Interviewer: What is the target?

Designer: A YpoC-like domain-containing protein from Litchfieldia salsa, possibly just one domain of it. The binder is an antibody Fv.

Interviewer: The target sequence is: MLEQETKFKIPSDFFHPLFFSCDANHLLKIEPDIKETLKSSPFIFDIAFISSHTDVLKPWEEQSTFFPLLMELWNDEKKELNALFKIRDRKKVKARMIKALGYYVQFLNWSNGQAVRELKNWQTSISNLNNKPINAVERLEFIIVKPDQYHSFIQLSQLFEESVKQYYKKLALRKK

The starting Fv, numbered sequentially along each chain, is: VH: QVQLQESGAEVMKPGASVKISCKATGYTSTFSNFEWVKQRPGHGLEWIGEILPYLDAAYYNEKFKGKATFTADTSSNTAYMQLSSLTSEDSAVYYCARNYYQNQYWGQGTTLTVSS VL: DIELTQSPATLSVTPGDSVSLSCRASQSVGRSLHWYQQKSHESPRLLIKYADFLMSGIPSRFSGSGSGTDFTLSINSVETEDFGMYFCQQSHKLSKTFGGGTKLEIK

Predicted starting complex, target first:
């Protein structure tokens, strides 16, 4: 049984200046609506797993439930980002890019059957994934350094598209 | 191919300061940490802390705050640990370690002797 | 700080034996528990991250299990190269800590 009011402390391996500053108080909770949880509490399912909370859903085992919701959230961010780049609102662009990057990192790990285990030293986790876009680590490094650049948005969009295509191609082959 | 080379052994007097270096070779990314670990005979391993040069951030074990200071030179891919106000308790082997892609790599260790 | 207690302190075995090394945390560390090996005159080597994730290049005879406060490193059919010290480490809190170690030695 999920405890909806349970607060989740951020494990130190999830500290990252874009996602979780170690100097800030971050309180995450699971909402009844899964889509709202994904939107408001980034990495909460991964953090719950790493913290050994046993009554929390594991998106990497429930891909058919979680991936359509992530795609909806990514599509919403993509629309907002296109508009924000047209008016050159760099501050709002950065905030939206961080959110979208979080969706992608979760999707990439979950599509490989595993939780996001850390953000502090994320490069090792990504490099060990069997199914990932070509040069995914280098491409993600660029986005993390310059999240408010248009080229970072184009790169993130390409990474998402490539990873989604790889996932559904693999899923179709397994049904045969 | 990936190697971490630490600076050589040091013999120091109490009250002095020392700076230990850890140079990484065999890769080009600056998006990895450097961790520092102390090992004294009979005391096992103690985590001192880490520096993440790409974030311009350092995290210290509370026990070593004020004792250890981390810096890094990203152009030479070298990390530094300065130990201040040395006492006999600081006599140990000091390791650096780094997470890079699929693995974790360790330096050979730097022996520090503090004798009065 | 989170204290990690390893047992036994010393484990004497014959090559080919299977062994289990224990690590107990003073409070829950979730799955943020890692295992290191250190042979005589060598730097530590990371064997397992996050309770059960075997690092690249580590023989499959090594495995880890546990969560929360109780963790086990298992070595199935010990080989002569496996003798040495084994340490657990937690990364749940910012101040990471190591256990006191278990010495695996030849009987």
């Amino acid at each position: 049984m999920l405890e909806q009011e349970t607060k989740f402390k951020i494990p130190s391996d999830f500290f990252h200046p874009l996602f979780f500053s170690c100097d800030a108080n971050h309180l995450l909770k699971i909402e009844p609506d899964i889509k709202e949880t994904l939107k408001s509490s980034p990495f909460i399912f991964d953090i719950a797993f790493i913290s050994s909370h046993t009554d929390v859903l594991k998106p990497w085992e429930e891909q058919s439930t979680f991936f359509p919701l992530l795609m909806e959230l990514w599509n919403d961010e993509k629309k907002e980002l296109n508009a924000l780049f047209k008016i050159r609102d760099r501050k709002k662009v950065k905030a939206r890019m961080i959110k979208a990057l979080g969706y992608y990192v979760q999707f990439l790990n979950w599509s490989n059957g595993q939780a996001v285990r850390e953000l502090k030293n994320w490069q090792t986790s990504i490099s060990n994934l069997n199914n990932k876009p070509i040069n995914a680590v280098e491409r993600l490094e660029f986005i993390i350094v310059k999240p408010d650049q248009y080229h970072s948005f184009i790169q993130l969009s390409q990474l998402f598209e490539e990873s989604v295509k790889q996932y559904y191609k693999k899923l179709a082959l397994r049904k045969k | 191919q990936v190697q971490l080379q630490e600076s050589g052994a040091e013999v120091m007097k109490p009250g002095a300061s020392v700076k230990i270096s850890c140079k990484a070779t065999g890769y080009t990314s600056t998006f990895s940490n450097f961790e520092w670990v102390k090992q004294r005979p009979g005391h096992g391993l103690e985590w001192i802390g880490e520096i993440l040069p790409y974030l311009d951030a350092a995290y210290y074990n509370e026990k070593f705050k004020g004792k250890a200071t981390f810096t890094a030179d990203t152009s030479s891919n070298t990390a530094y640990m300065q130990l201040s106000s040395l006492t006999s308790e600081d006599s140990a082997v000091y390791y650096c370690a780094r997470n890079y892609y699929q693995n974790q790599y360790w330096g050979q260790g730097t022996t520090l002797t503090v004798s009065s | 700080d989170i204290e990690l207690t390893q047992s036994p302190a010393t484990l004497s075995v014959t090559p080919g034996d299977s062994v289990s090394l224990s690590c107990r945390a003073s409070q829950s560390v979730g799955r943020s528990l890692h295992w290191y090996q250190q042979k005589s005159h060598e730097s530590p080597r990371l064997l397992i991250k996050y309770a059960d994730f075997l690092m690249s290049g580590i023989p499959s005879r090594f495995s880890g299990s546990g969560s929360g406060t109780d963790f086990t490193l298992s070595i199935n059919s010990v080989e002569t190269e496996d003798f040495g010290m084994y340490f657990c480490q937690q990364s749940h809190k910012l101040s990471k800590t190591f256990g006191g170690g278990t010495k695996l030695e030849i009987k």

Where is the site?

Designer: It spans helices and loops, including the target's S12 to C22, F49 to S52, R117 to N128, and the area around E141. Binder residues carry a VH or VL label, and the others belong to the target. All structures and outcomes here come from computation, with nothing measured experimentally.

Interviewer: We begin with VL L94F. What does the leucine do?

Designer: It rests against target S12 and F15 from CDR-L3. The change is computed to be strongly unfavorable, and no reliable binding pose emerges. The space may be too tight for a rigid ring.

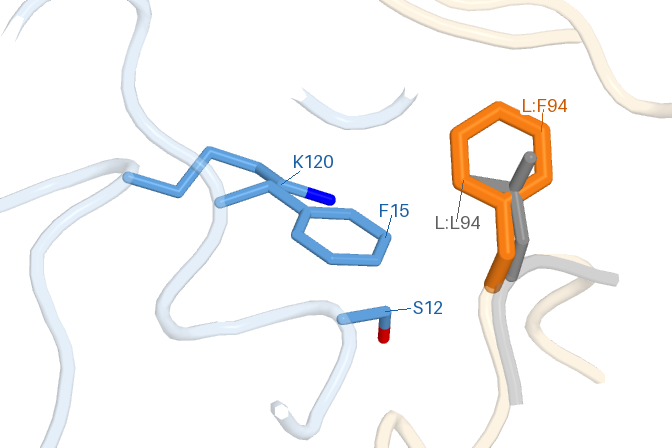
VL L94F near target S12, F15 and K120, with the old side chain gray, the new one orange and target residues blue. Each close-up shows one of several predicted models, with close polar atoms joined by dashes; the text follows the consensus of the predictions, so the two can differ.

Interviewer: What about VH L52D/VL Y50S?

Designer: VH L52 lies against K120, while VL Y50 hydrogen-bonds to D13 and covers R117 and E118. Predicted affinity decreases sharply, leaving the pose uncertain. Both replacements give up packing surface, but either could be responsible.

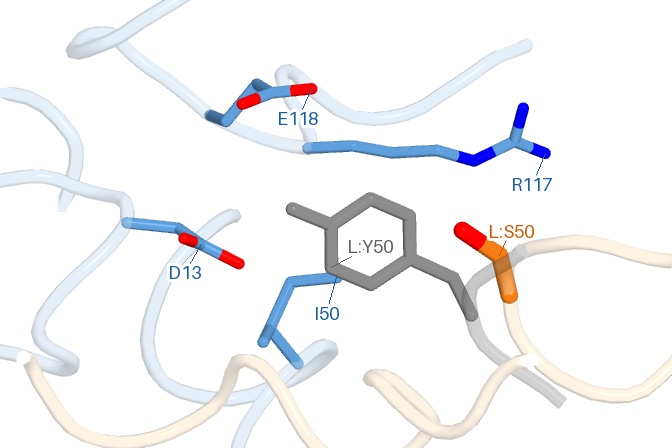
VL Y50S overlaid on the incumbent's pose, with target D13, I50, R117 and E118.

Interviewer: And VH E50K/Y54E?

Designer: VH E50 forms a salt bridge with K120, and VH Y54 hydrogen-bonds to that lysine's backbone. The pair is predicted to destabilize the complex greatly, with no dependable pose. Facing K120 with another lysine plausibly causes repulsion, though losing the tyrosine may also matter.

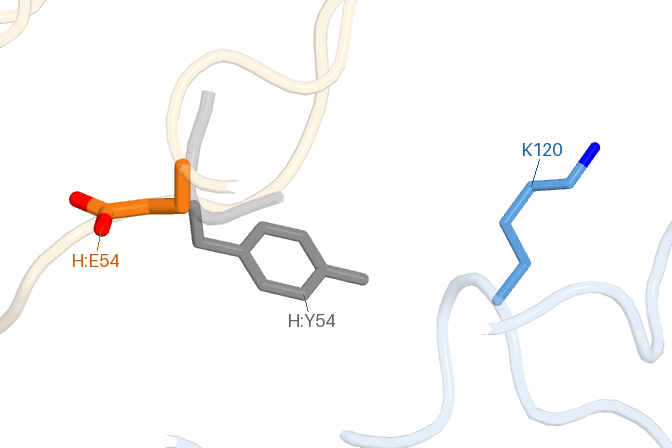
VH Y54E overlaid on the incumbent's pose, with target K120.

Interviewer: How does VH N99D/VL S32P fare?

Designer: VH N99 only grazes N121 and T124, as VL S32 does I50. Together the changes are computed to be very unfavorable, and the Fv cannot be placed with confidence. Aspartate might clash electrostatically with E118, or proline might distort CDR-L1.

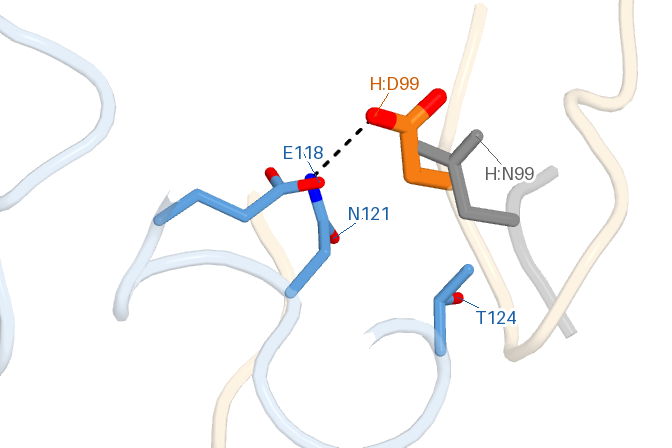
VH N99D with target E118, N121 and T124.

Interviewer: Suppose VH Y54H comes alone?

Designer: That replaces the tyrosine bonded to the K120 backbone. Predicted affinity decreases steeply, and no trustworthy pose remains. Histidine is also aromatic and can hydrogen-bond, so perhaps its shorter reach matters.

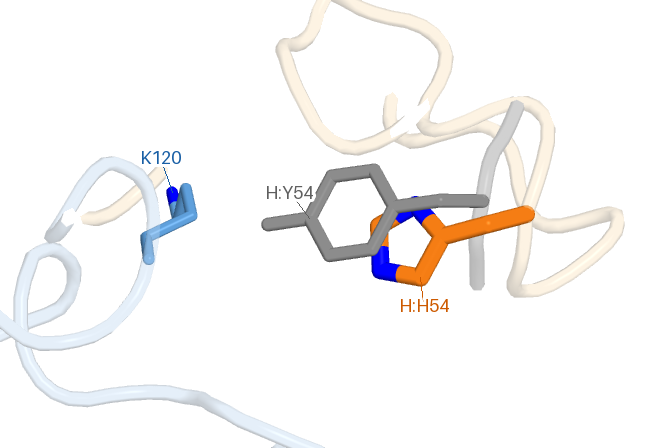
VH Y54H overlaid on the incumbent's pose, with target K120.

Interviewer: What happens with VH Y54W/Y101R?

Designer: Besides that same tyrosine, it replaces VH Y101, which contacts S127 and V137 and bonds through its backbone to T124. This is predicted to destabilize the complex severely. With the pose unresolved, I cannot separate the larger ring from the added charge.

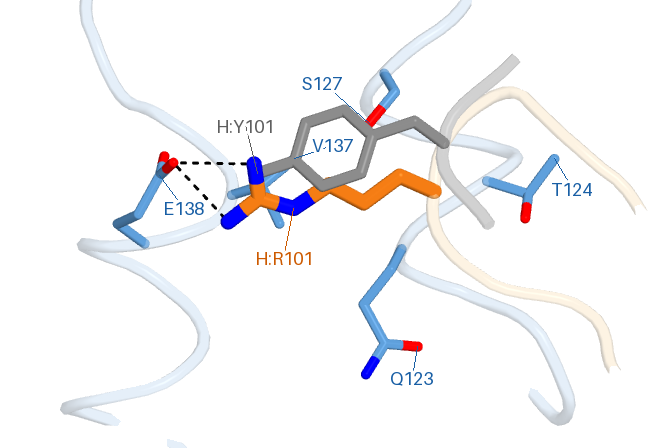
VH Y101R with target Q123, T124, S127, V137 and E138.

Interviewer: And VL R31D/K49D?

Designer: VL R31 leans on F49 and I50, with a backbone-to-backbone hydrogen bond to I50. VL K49, in the framework, forms a salt bridge with E118. The result is computed to be highly unfavorable, without a credible pose. One aspartate would face an acid and the other a hydrophobic patch, and either might hurt.

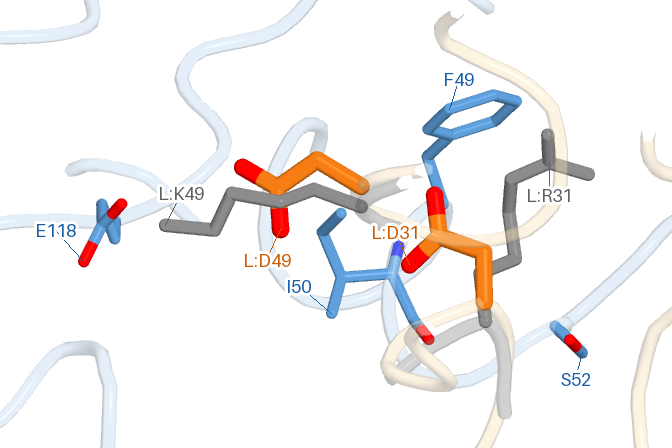
VL R31D/K49D overlaid on the incumbent's pose, with target F49, I50, S52 and E118.

Interviewer: What about VL R31L?

Designer: It replaces the same arginine beside F49 and I50. Predicted affinity increases greatly, making this the incumbent. Leucine keeps the backbone bond and the packing on F49, and probably suits that nonpolar surface better than a charged group does. Elsewhere, VH E50 settles against K120, and VH Y54 trades its K120 bond for one to W122.

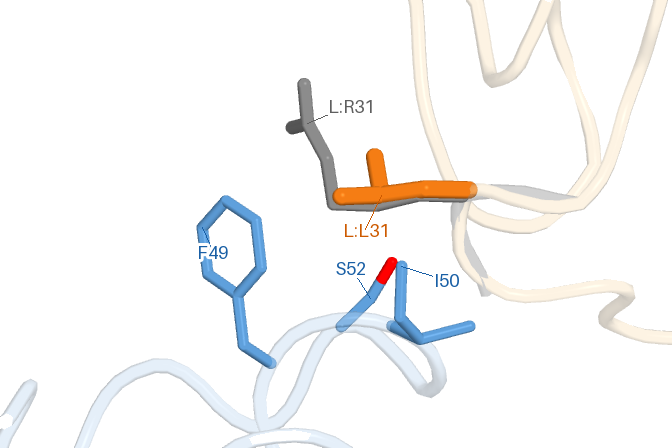
VL R31L with target F49, I50 and S52.

Interviewer: On that background, what does VH N33W/Y101L do?

Designer: VH N33 hydrogen-bonds to N121. VH Y101 has its T124 backbone bond, touches S127 and now bonds to E138. The pair is predicted to stabilize the complex and is carried forward. Tryptophan packs against P17 and K120 and bonds to the K120 backbone, while leucine retains only the T124 bond. VH Y54 shifts onto V145, and VH N99 bonds to N121. The indole's broad contact is a plausible cause, but neither change is tested alone.

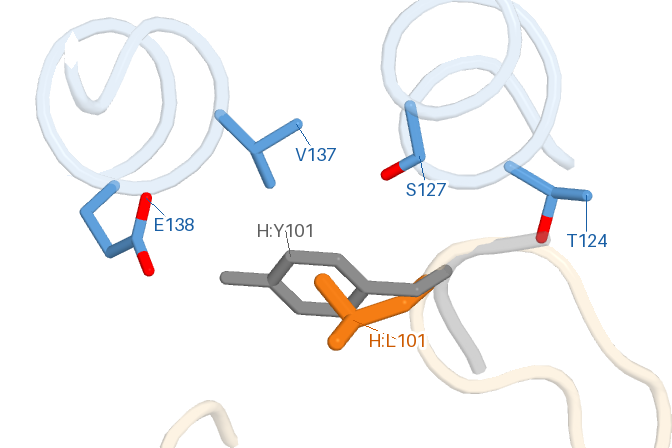
VH Y101L with target T124, S127, V137 and E138.

Interviewer: How about VL G30D?

Designer: The glycine just brushes I50, S51 and S52. The change is computed to be strongly unfavorable. Aspartate meets S51, but neighboring VL L31 loses its packing on F49, and other contacts rearrange. The loop may need glycine's small size or flexibility.

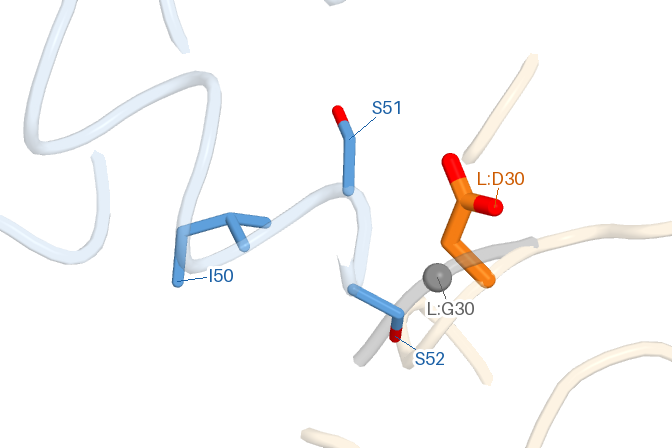
VL G30D with target I50, S51 and S52.

Interviewer: And VL K49R?

Designer: That lysine is paired with E118. Predicted affinity is essentially unchanged, so the incumbent stays. Arginine makes the same salt bridge, suggesting that either base serves.

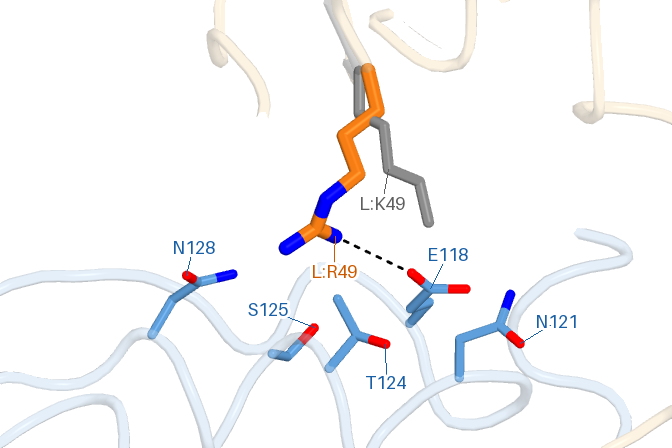
VL K49R with target E118, N121, T124, S125 and N128.

Interviewer: What of VH L101I/VL Y50N?

Designer: VH L101 offers its backbone bond to T124. VL Y50 now bonds to D13 and E118 and packs against I50, R117 and E118. The combination is predicted to destabilize the complex substantially. Isoleucine preserves the backbone bond, whereas asparagine scarcely reaches D13 and R117. That makes the missing tyrosine the likelier cause, though it isn't isolated.

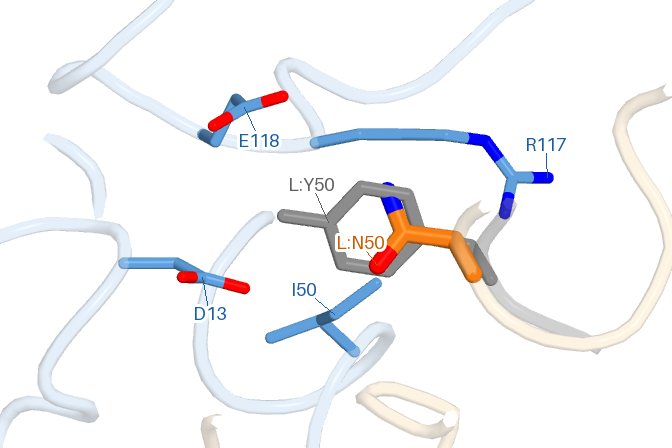
VL Y50N with target D13, I50, R117 and E118.

Interviewer: And VL S32V/Y50R?

Designer: The serine lightly touches I50, and the tyrosine has the contacts just described. Predicted affinity decreases heavily, and no convincing pose is found. Arginine could complement the acids yet still miss the ring's fit, or valine could crowd the loop.

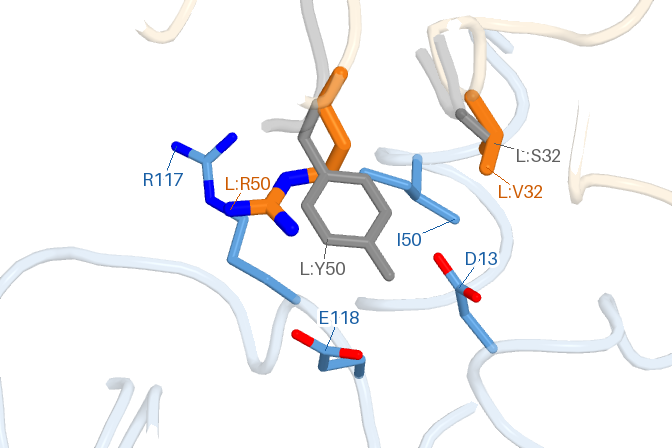
VL S32V/Y50R with target D13, I50, R117 and E118.

Interviewer: What does VH L101D/VL K96R bring?

Designer: VH L101 has its T124 bond, and VL K96 forms a salt bridge with D13 while lying near the like-charged K120. This is computed to be favorable and becomes the incumbent. Both replacements keep those interactions, with aspartate adding a hydrogen bond to S127 and arginine one to S12. These may outweigh the lost bridge between VL K49 and E118, but neither change can be credited alone.

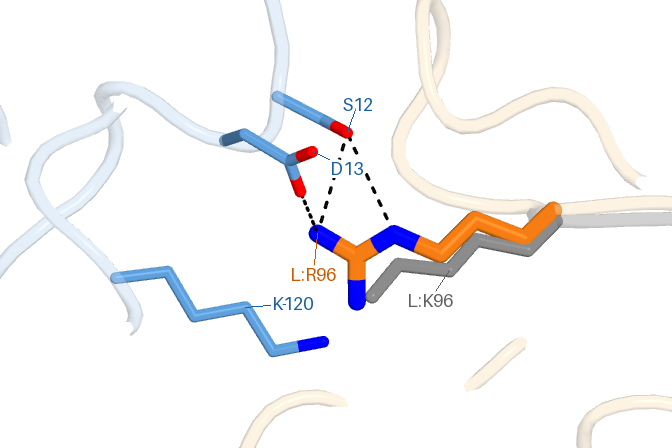
VL K96R with target S12, D13 and K120.

Interviewer: And VH F31Y/N99S?

Designer: VH F31 packs against E141 and V145, its backbone bonded to Q123. VH N99 touches and bonds to N121. Predicted affinity holds about level, so the incumbent remains. Both replacements reproduce those contacts, and gains and losses along VL may cancel.

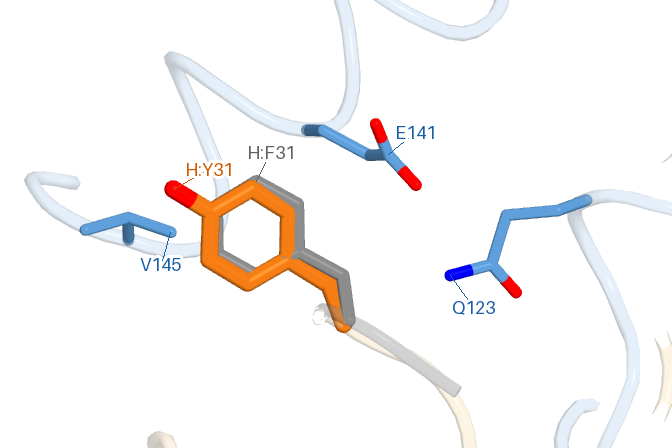
VH F31Y with target Q123, E141 and V145.

Interviewer: Which design comes out best?

Designer: The one carrying VH N33W/Y101D and VL R31L/K96R. Its interface is confidently modelled, and its predicted affinity is far above the start's. Its sequence is: VH: QVQLQESGAEVMKPGASVKISCKATGYTSTFSWFEWVKQRPGHGLEWIGEILPYLDAAYYNEKFKGKATFTADTSSNTAYMQLSSLTSEDSAVYYCARNYDQNQYWGQGTTLTVSS VL: DIELTQSPATLSVTPGDSVSLSCRASQSVGLSLHWYQQKSHESPRLLIKYADFLMSGIPSRFSGSGSGTDFTLSINSVETEDFGMYFCQQSHKLSRTFGGGTKLEIK

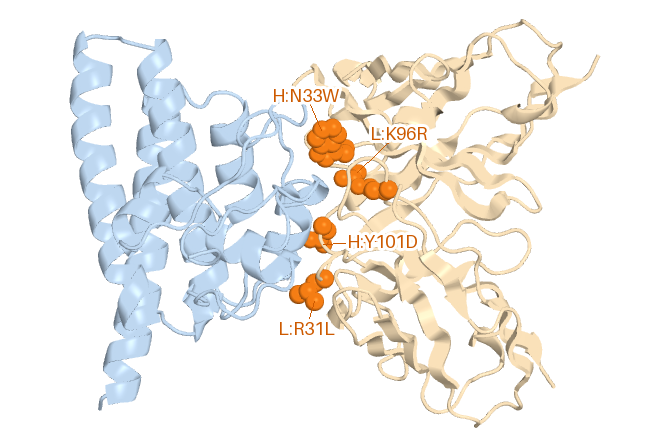
The whole final complex, with the target pale blue, the binder pale orange and side chains that differ from the start as orange spheres.

Interviewer: So what does this target want from a binder?

Designer: The predictions favor leucine at VL 31 against F49 and I50, the clearest single gain. Around K120, they favor the acids VH E35 and E50, with VH W33 reaching across to P17. S12 and D13 suit the hydrogen bonds of CDR-L3, including those of VL R96, while VH D101 supplies polar partners for T124 and S127. Tyrosines are best kept at VH 54 and VL 50, although the latter is only changed in pairs.

There is apparent latitude for lysine or arginine at VL 49, and for tyrosine at VH 31 together with serine at VH 99. The predictions argue against phenylalanine at VL 94, aspartate at VL 30 and histidine at VH 54, and, less directly, against reversing the charges that face K120 and E118.